# Mutating a minibinder against a neocarzinostatin family protein

The target is a neocarzinostatin family protein from Streptomyces.

Target sequence: MKHRIKARTVGKGIALASAGFAAALALSTSASAAPSLSVSPNSSLSDGQSVTVSGSGYKPGSTIVLLQCDGDKPQGTACDKQALVAAAADAKGGIKATFTVHKQFTGSNMAGGSGTSKVDCSSGHCYIGATDASHPGAQGAGVVLTFS

Starting binder: QNPPRFLSDEELERLFRKFMELLEAGKSDEVARELGEYEGLSSKQAERFREMARRELKENPESESARMLLGLLEFFAA

Co-folded model of the target and the binder:
């Protein structure tokens, strides 16, 4: 009598997966709050309109670069480098700056590539993004702009 | 048309002081516009420009304008 088969041979692999998930979650909780950005107003915009950009969660003293970009292209690859604004993060990690938005511009690749493109924010999706000038590959979430 | 052009050391120094004045006046958009349209700095001139900004920051560690200029120059570097 015996058995029964200890058909047990198959159940073992699954238990190991559970332990791995717990460790991965612990790593993801150590991230400091990602920088956040807001733009007011961000809708019903006119070409050449000034908006207020505010942000938090930046490293104090860092230079933060603000750019309007084409949201229908890979991130950072079609941005209006002539309208770039720099803001210094204050001691609390906050930024505030005035930014002039445009409905149309020549987009430049600011993500390490080359090339330009015509951007039309009235027929496409544009955004204002922010990046640390010393770590230009790490952009936080941008703010979508809607033009009238 | 803004073709690349060679700047002498004296012209680089004047451009550096101009950008510092603009940044002190809160006109970072004007500095960025000139850097974006002015693609005439060679890699050597760009590094010399960054060194001027680093020297200023070393002498005046609290200079927001020098820190911003260095950040912009590093951002525009290839």
């Amino acid at each position: 009598m015996k058995h029964r088969i200890k058909a047990r041979t198959v159940g073992k692999g699954i238990a190991l997966a559970s332990a791995g998930f717990a460790a991965a979650l612990a790593l993801s909780t150590s991230a400091s709050a990602a920088p956040s950005l807001s733009v007011s107003p961000n809708s019903s915009l006119s070409d050449g309109q000034s908006v207020t950009v505010s942000g938090s969660g930046y490293k104090p003293g860092s230079t933060i670069v603000l750019l309007q970009c084409d949201g229908d292209k890979p991130q950072g690859t079609a941005c209006d480098k002539q309208a770039l604004v720099a803001a210094a993060a204050d001691a609390k990690g906050g930024i505030k700056a005035t930014f002039t938005v445009h409905k149309q511009f020549t987009g430049s690749n600011m993500a390490g590539g080359s090339g330009t493109s015509k951007v039309d924010c009235s027929s496409g999706h544009c955004y204002i993004g922010a990046t640390d000038a010393s770590h230009p590959g790490a952009q936080g979430a941008g703010v979508v702009l809607t033009f009238s | 048309q803004n073709p690349p052009r060679f700047l002498s050391d004296e012209e680089l120094e004047r451009l550096f002081r101009k950008f510092m004045e603009l940044l002190e006046a809160g006109k970072s958009d004007e500095v960025a516009r000139e850097l974006g349209e002015y693609e005439g700095l060679s890699s050597k001139q760009a590094e010399r420009f960054r060194e001027m900004a680093r020297r200023e920051l070393k002498e005046n560690p609290e200079s927001e304008s020098a820190r911003m200029l260095l950040g912009l120059l590093e951002f525009f570097a290839a």

All structures and binding effects described here are computed, not measured.

## Helix 4 beside target T63 and S134

The first variant is E74M, in the binder's helix 4, and the predicted call is much weaker binding. E74 only grazes target S134, yet with methionine the binder has no reliable docked pose. So faint a contact does not explain so large a loss. The starting design remains the running best.

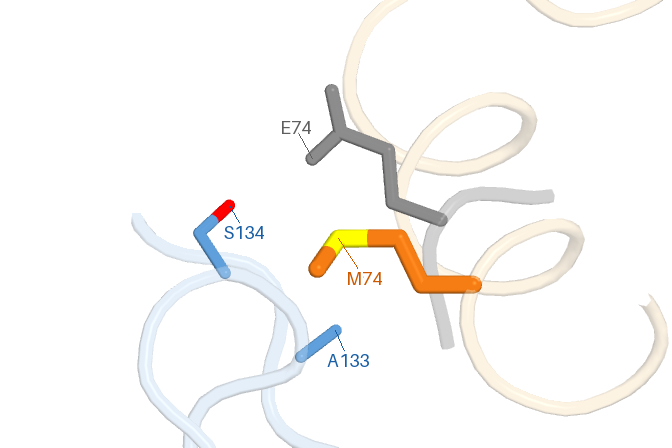
E74M near target A133 and S134, with the old side chain in gray, the new one in orange and target residues in blue. Here and below, any dashes link polar atoms that lie close in one sampled model; the text goes by what most predictions agree on, which may be fewer bonds.

What G71Y does, in the same helix, is sharply reduce predicted binding. G71 makes only glancing contact with target A133, and the tyrosine variant cannot be placed on the target with confidence. There may be too little room for an aromatic ring where glycine sits.

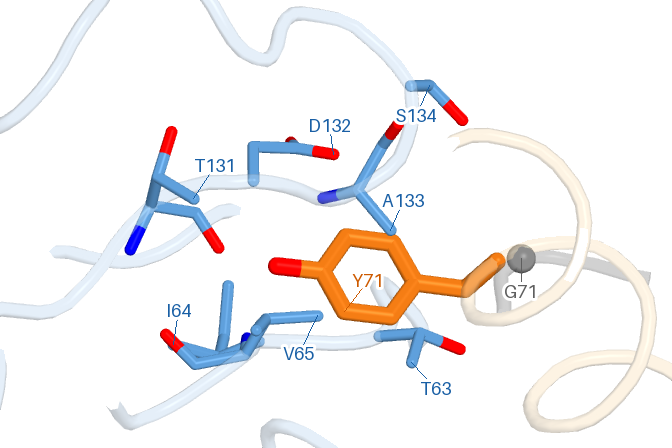
G71Y laid onto the earlier pose, with target T63, V65, T131, A133 and S134.

If G71D is applied instead, binding is expected to rise greatly. In place of glycine's brush with target A133, aspartate hydrogen-bonds to target T63 and S134 and rests against T63. A short carboxylate probably suits these hydroxyl-bearing residues well enough to outweigh the contact lost between binder F75 and target L84. This variant becomes the running best.

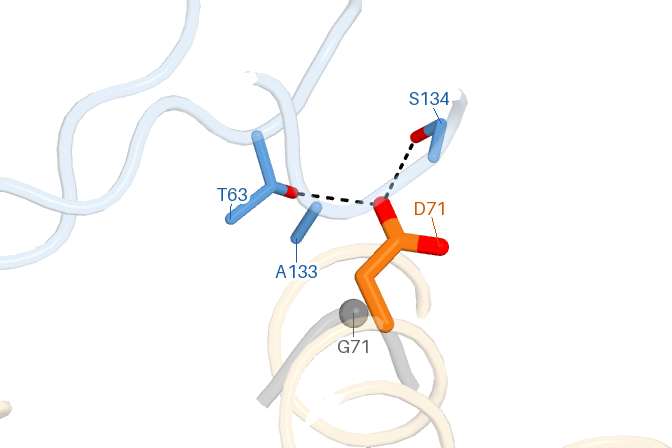
G71D with target T63, A133 and S134.

## Around target K81 to L84

Next comes G36A in helix 2, and the prediction is stronger binding. G36 has no lasting contact, whereas alanine sits against K81 and Q82 in a short target helix. Binder F75 also regains target L84. The methyl group plausibly fills a small gap, and alanine generally stabilizes helices better than glycine. G36A joins G71D in the running best.

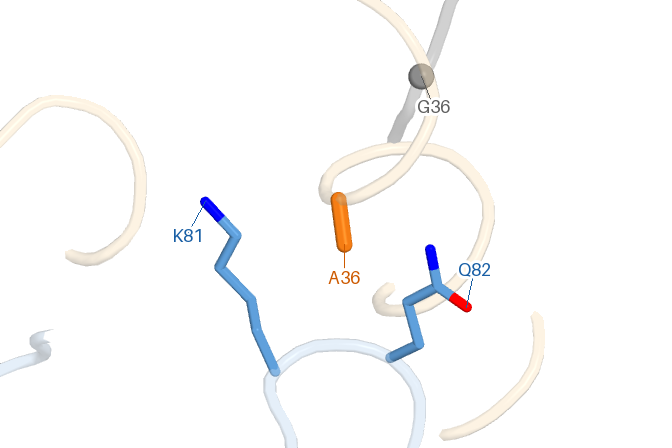
G36A with target K81 and Q82, the old binder laid onto the new pose.

What L72N/F75V/F76I does is weaken predicted binding severely. The original helix 4 residues cover a largely nonpolar surface: L72 meets target A86, F75 meets target V65, L84, M110, T131 and A133, and F76 meets target K81 and L84. The variant has no dependable pose. Smaller or more polar side chains probably cover this surface poorly, though no single mutation can be blamed.

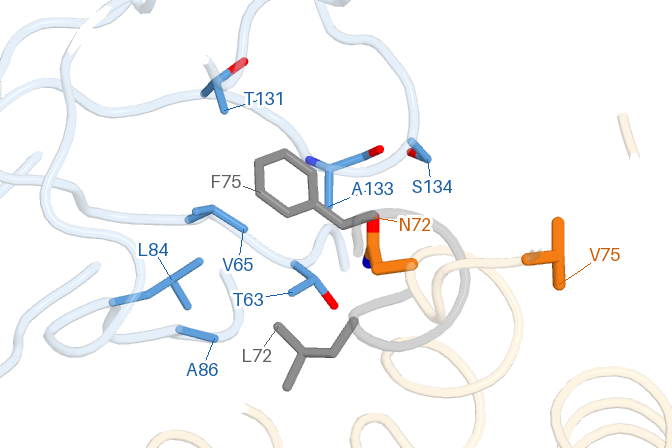
F75V and L72N laid onto the earlier pose, with target V65, L84, A86, T131 and A133.

## Helix 4 and the C-terminal tail

If E37K/R67Q/M68R is applied, modelled binding falls steeply. Binder M68 lies along target strand residues A86, A87 and A88, while arginine only skims target G61, T63 and A88. In helix 2, E37's packing against target Q82 fades to a touch with lysine, and Q67 loses R67's faint contacts with target G61 and T63.

Binder A36 and D71 gain contacts, but S28 releases target A86 and A32 releases target L84. Placing a charge against the target's alanines is one plausible cost.

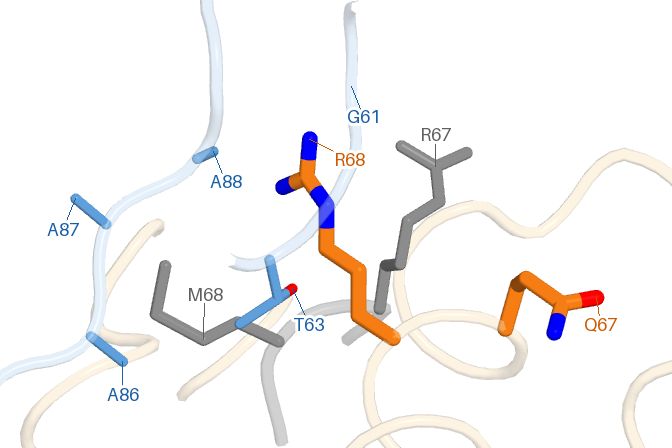
M68R and R67Q with target G61, T63 and A86 to A88.

For R33H/E64D/M68F, the predicted call is much weaker binding. The light contacts of R33 with target Q82 and E64 with target A88 disappear. F68 keeps target A86 and A87 but exchanges A88 for T63. Although binder E39 gains packing on target K81, S28, A32 and A36 each lose some packing. This suggests that helix 2 is less well seated, but the mutations' effects cannot be separated.

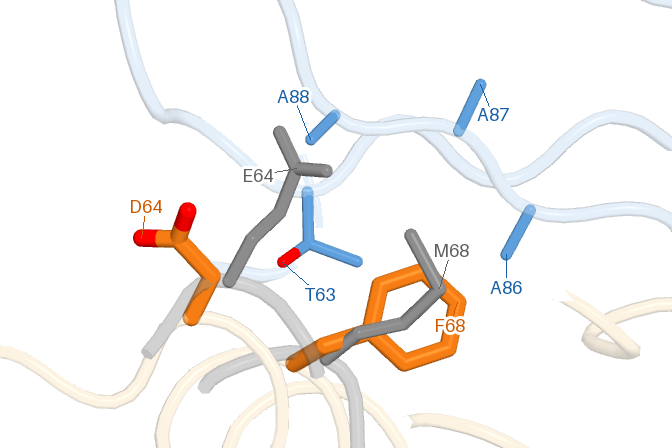
M68F and E64D with target T63 and A86 to A88.

What A78Q does, basically, is leave predicted binding as it was. The binder's terminal alanine has no steady partner, and glutamine merely brushes target G112 and P136, probably too loosely to matter. The running best keeps A78.

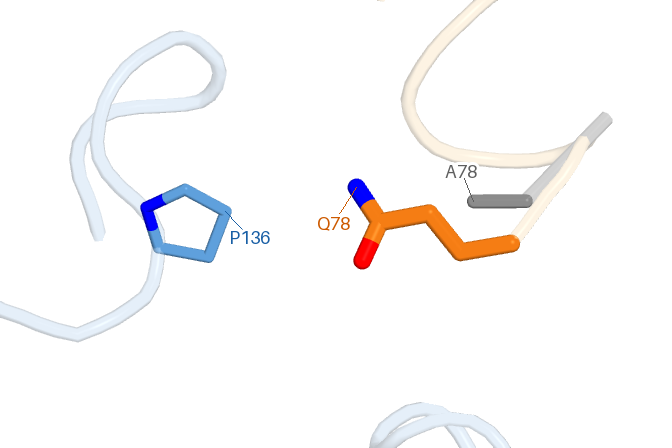
A78Q with target P136.

If the binder takes E37Q/M68Y/D71Q, binding is expected to drop a long way. The original residues supply packing on target Q82, packing on target A86 to A88, and a hydrogen bond to target T63, respectively. No trustworthy pose emerges for the variant. The longer, neutral Q71 may fit its site poorly, but either other mutation could contribute.

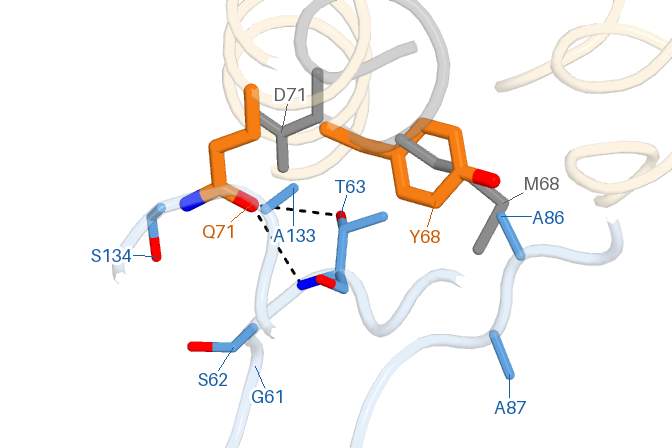
D71Q and M68Y with target T63, A86, A87, A133 and S134.

Turning to D29T/M68Q/F76D, the prediction is weaker binding. Q68 only grazes target T63 and A88 in place of methionine's packing, and D76 gives up phenylalanine's contacts with target K81 and L84. In helix 2, where D29 skims target L84 and V85, T29 presses against V85 and hydrogen-bonds to the target A86 backbone.

The pose shifts: binder R33 engages target A83 and L84, while S28, A32 and A36 lose packing. The lost nonpolar contact seems to outweigh the gains.

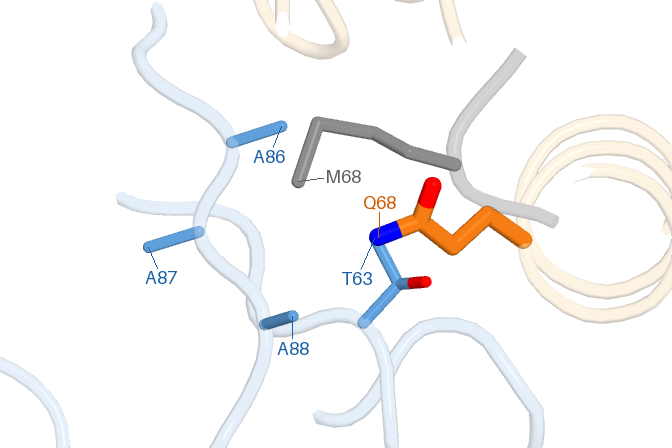
M68Q with target T63 and A86 to A88.

## Helix 1

What M20L does is leave modelled binding about level. Neither methionine nor leucine holds a target contact from this helix 1 position, which may explain why a conservative swap matters so little. It is not carried forward.

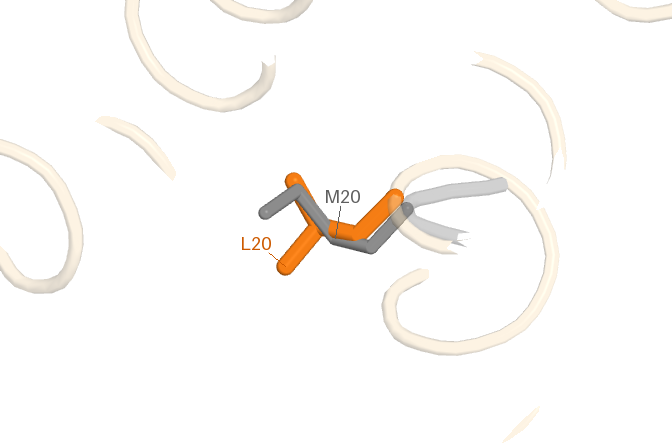
M20L, with no target residue close enough to draw.

## Along the target strand from V85 to A88

If S28L is applied in helix 2, predicted binding goes down. S28 sits against target A86 and hydrogen-bonds to its backbone. Leucine gives up that bond and spreads over target T63, A86, A87 and A88.

Binder D29 gains packing on target V85, and D29 and R33 bond to the backbone of target A86 and L84, respectively. However, binder A32 loses target L84, A36 loses target Q82, and M68 loses target A86. The exchange appears to cost more than it returns.

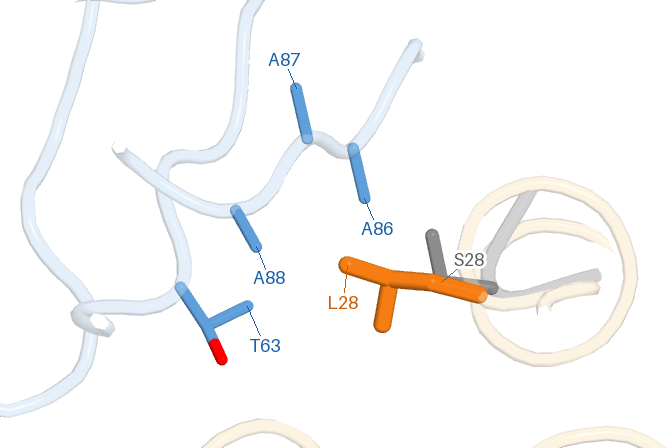
S28L with target T63 and A86 to A88, the old binder laid onto the new pose.

For S28M, the predicted call is a large loss of binding. Methionine still touches target A86 but lacks serine's hydrogen bond. Binder A36, M68 and F75 also part from target Q82, A86 and L84, respectively, suggesting that the longer side chain disturbs the surrounding fit.

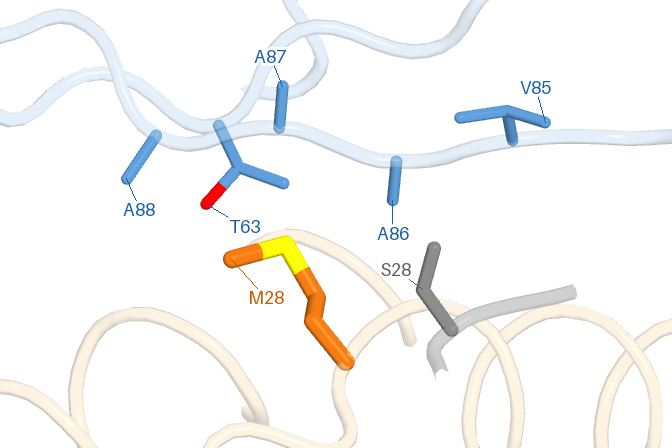
S28M with target T63 and V85 to A88.

What S28W/R67T/D71N does is cut predicted binding drastically. It replaces the side chains that bond to target A86 and T63, along with R67, which lightly touches target G61 and T63. Without a credible pose the cause is uncertain, though tryptophan's bulk and the loss of D71's charge are both candidates.

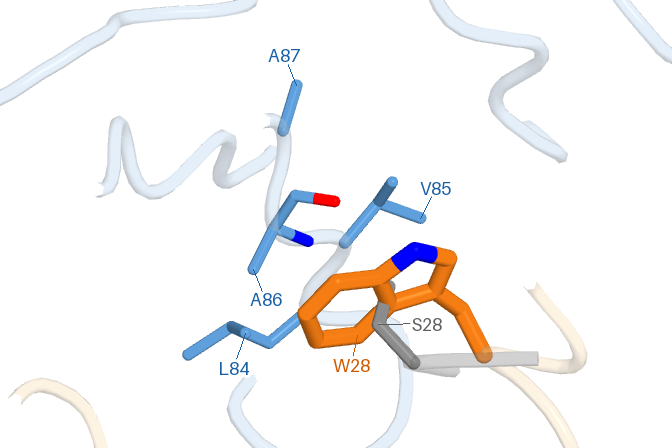
S28W laid onto the earlier pose, with target L84 to A87.

If M68Q is applied alone, binding is expected to fall sharply. Methionine's packing on target A86 to A88 gives way to glancing contacts with target T63 and A88. Glutamine is similar in length, so its polarity is the likely mismatch with these alanines. The milder loss with D29T/M68Q/F76D suggests that the accompanying mutations partly compensate there.

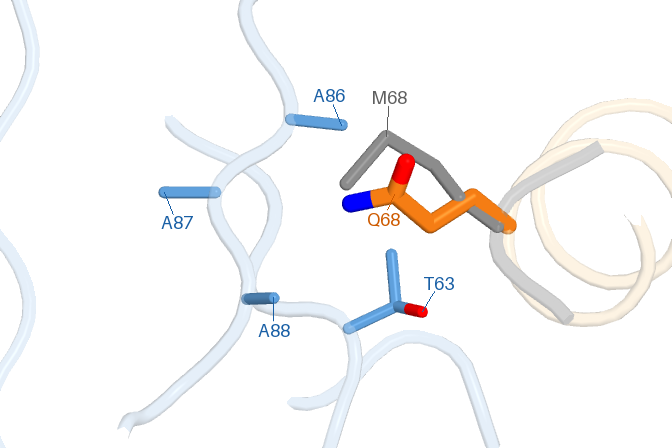
M68Q beside target T63, A86, A87 and A88.

Next is S28R, and the prediction is far weaker binding. Arginine keeps a hydrogen bond to the target A86 backbone but loses serine's packing there. Binder D29 gains target V85 and A86, and R33 bonds to the target Q82 backbone, while A32, A36 and M68 lose the same contacts as with S28L. Extra hydrogen bonds apparently cannot make up for the poorer fit.

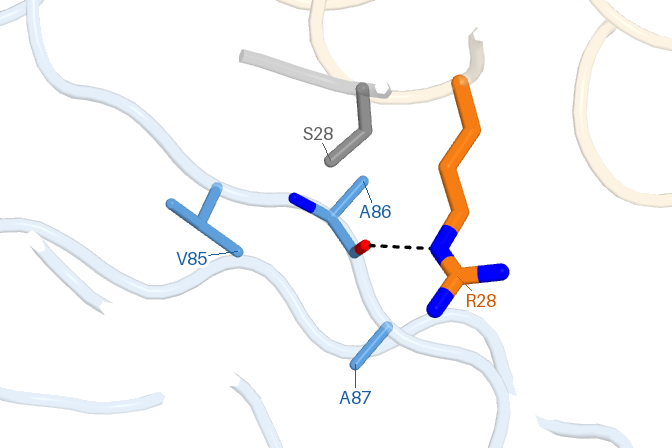
S28R with target V85, A86 and A87.

What S28L/D29T/A78Q does is boost predicted binding. L28 trades serine's hydrogen bond for packing on target T63, A86 and A87. T29 replaces aspartate's faint contacts with packing on target V85 and a bond to the target A86 backbone. Q78 just reaches target M110, A111 and G112, where alanine has no steady contact. The pose shifts, and binder R33 meets target A83 and bonds to the backbone of target Q82 and L84. Binder A32, A36 and M68 again lose packing.

Since S28L alone is unfavorable and A78Q alone is neutral, D29T or its interplay with them is the likely difference. Threonine's methyl group may suit target V85 better than a carboxylate does, but no variant isolates it. All three mutations enter the running best.

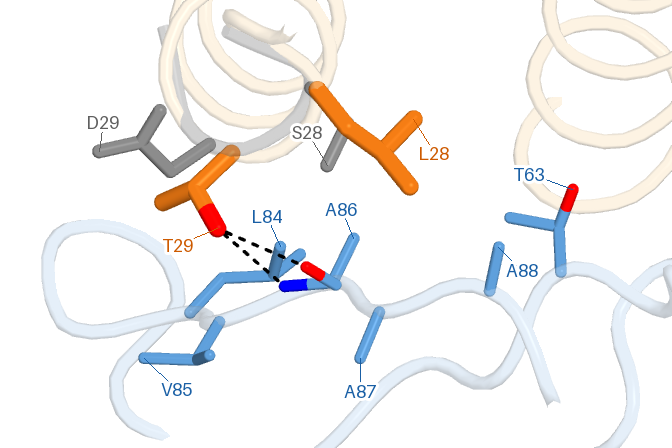
S28L and D29T with target T63 and L84 to A88, the old binder laid onto the new pose.

## The loop facing target G112

If S42K is added, modelled binding stays about flat. S42, in a binder loop, has no stable contact, while lysine hydrogen-bonds to the backbone of target G112 and G113. Such bonds may gain little over bonds to water, especially when they restrain a flexible side chain. The running best keeps S42.

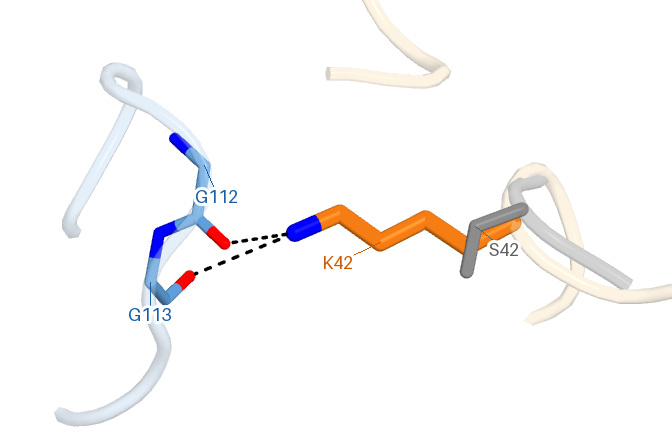
S42K with target G112 and G113.

## The interface as a whole

The best design overall carries S28L/D29T/G36A/G71D/A78Q. It has a confidently modelled interface and is predicted to bind far better than the starting design.

Final binder: QNPPRFLSDEELERLFRKFMELLEAGKLTEVARELAEYEGLSSKQAERFREMARRELKENPESESARMLLDLLEFFAQ

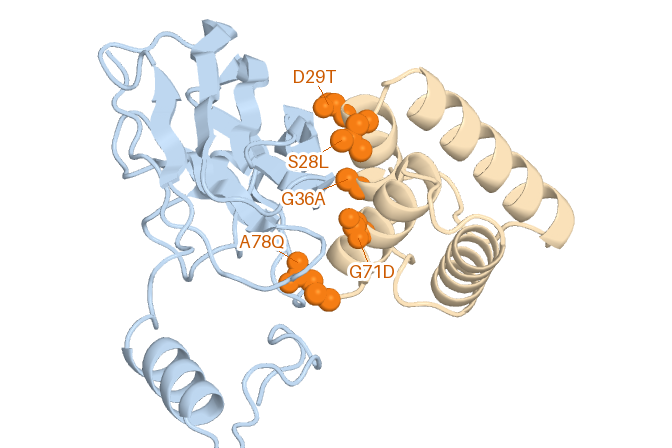
The final complex, with the target in pale blue, the binder in pale orange and side chains that differ from the start as orange spheres.

On helix 4, the predictions favor a short, acidic D71 that hydrogen-bonds to target T63, with large nonpolar side chains nearby. Binder L72 rests on target T63, F75 on target V65, T131 and A133, and F76 on target L84 and M110, though their individual contributions are untested. Methionine is the safest choice at binder position 68: every variant replacing it fares worse, although all precede the final pose, where it is not a main contact.

On helix 2, the predictions favor a small A36 against target K81, which also forms a salt bridge with E39 in the following binder loop. Nonpolar L28 is favored in combination with T29 and Q78, in a pose where T29 and R33 hydrogen-bond to the target backbone between Q82 and A86.

The predictions argue against tyrosine at binder position 71, polar residues at 68, methionine at 74, shrinking the helix 4 hydrophobic patch, and enlarging S28 on its own. The single mutations at binder positions 20, 42 and 78 bring little predicted benefit, even when they add contacts.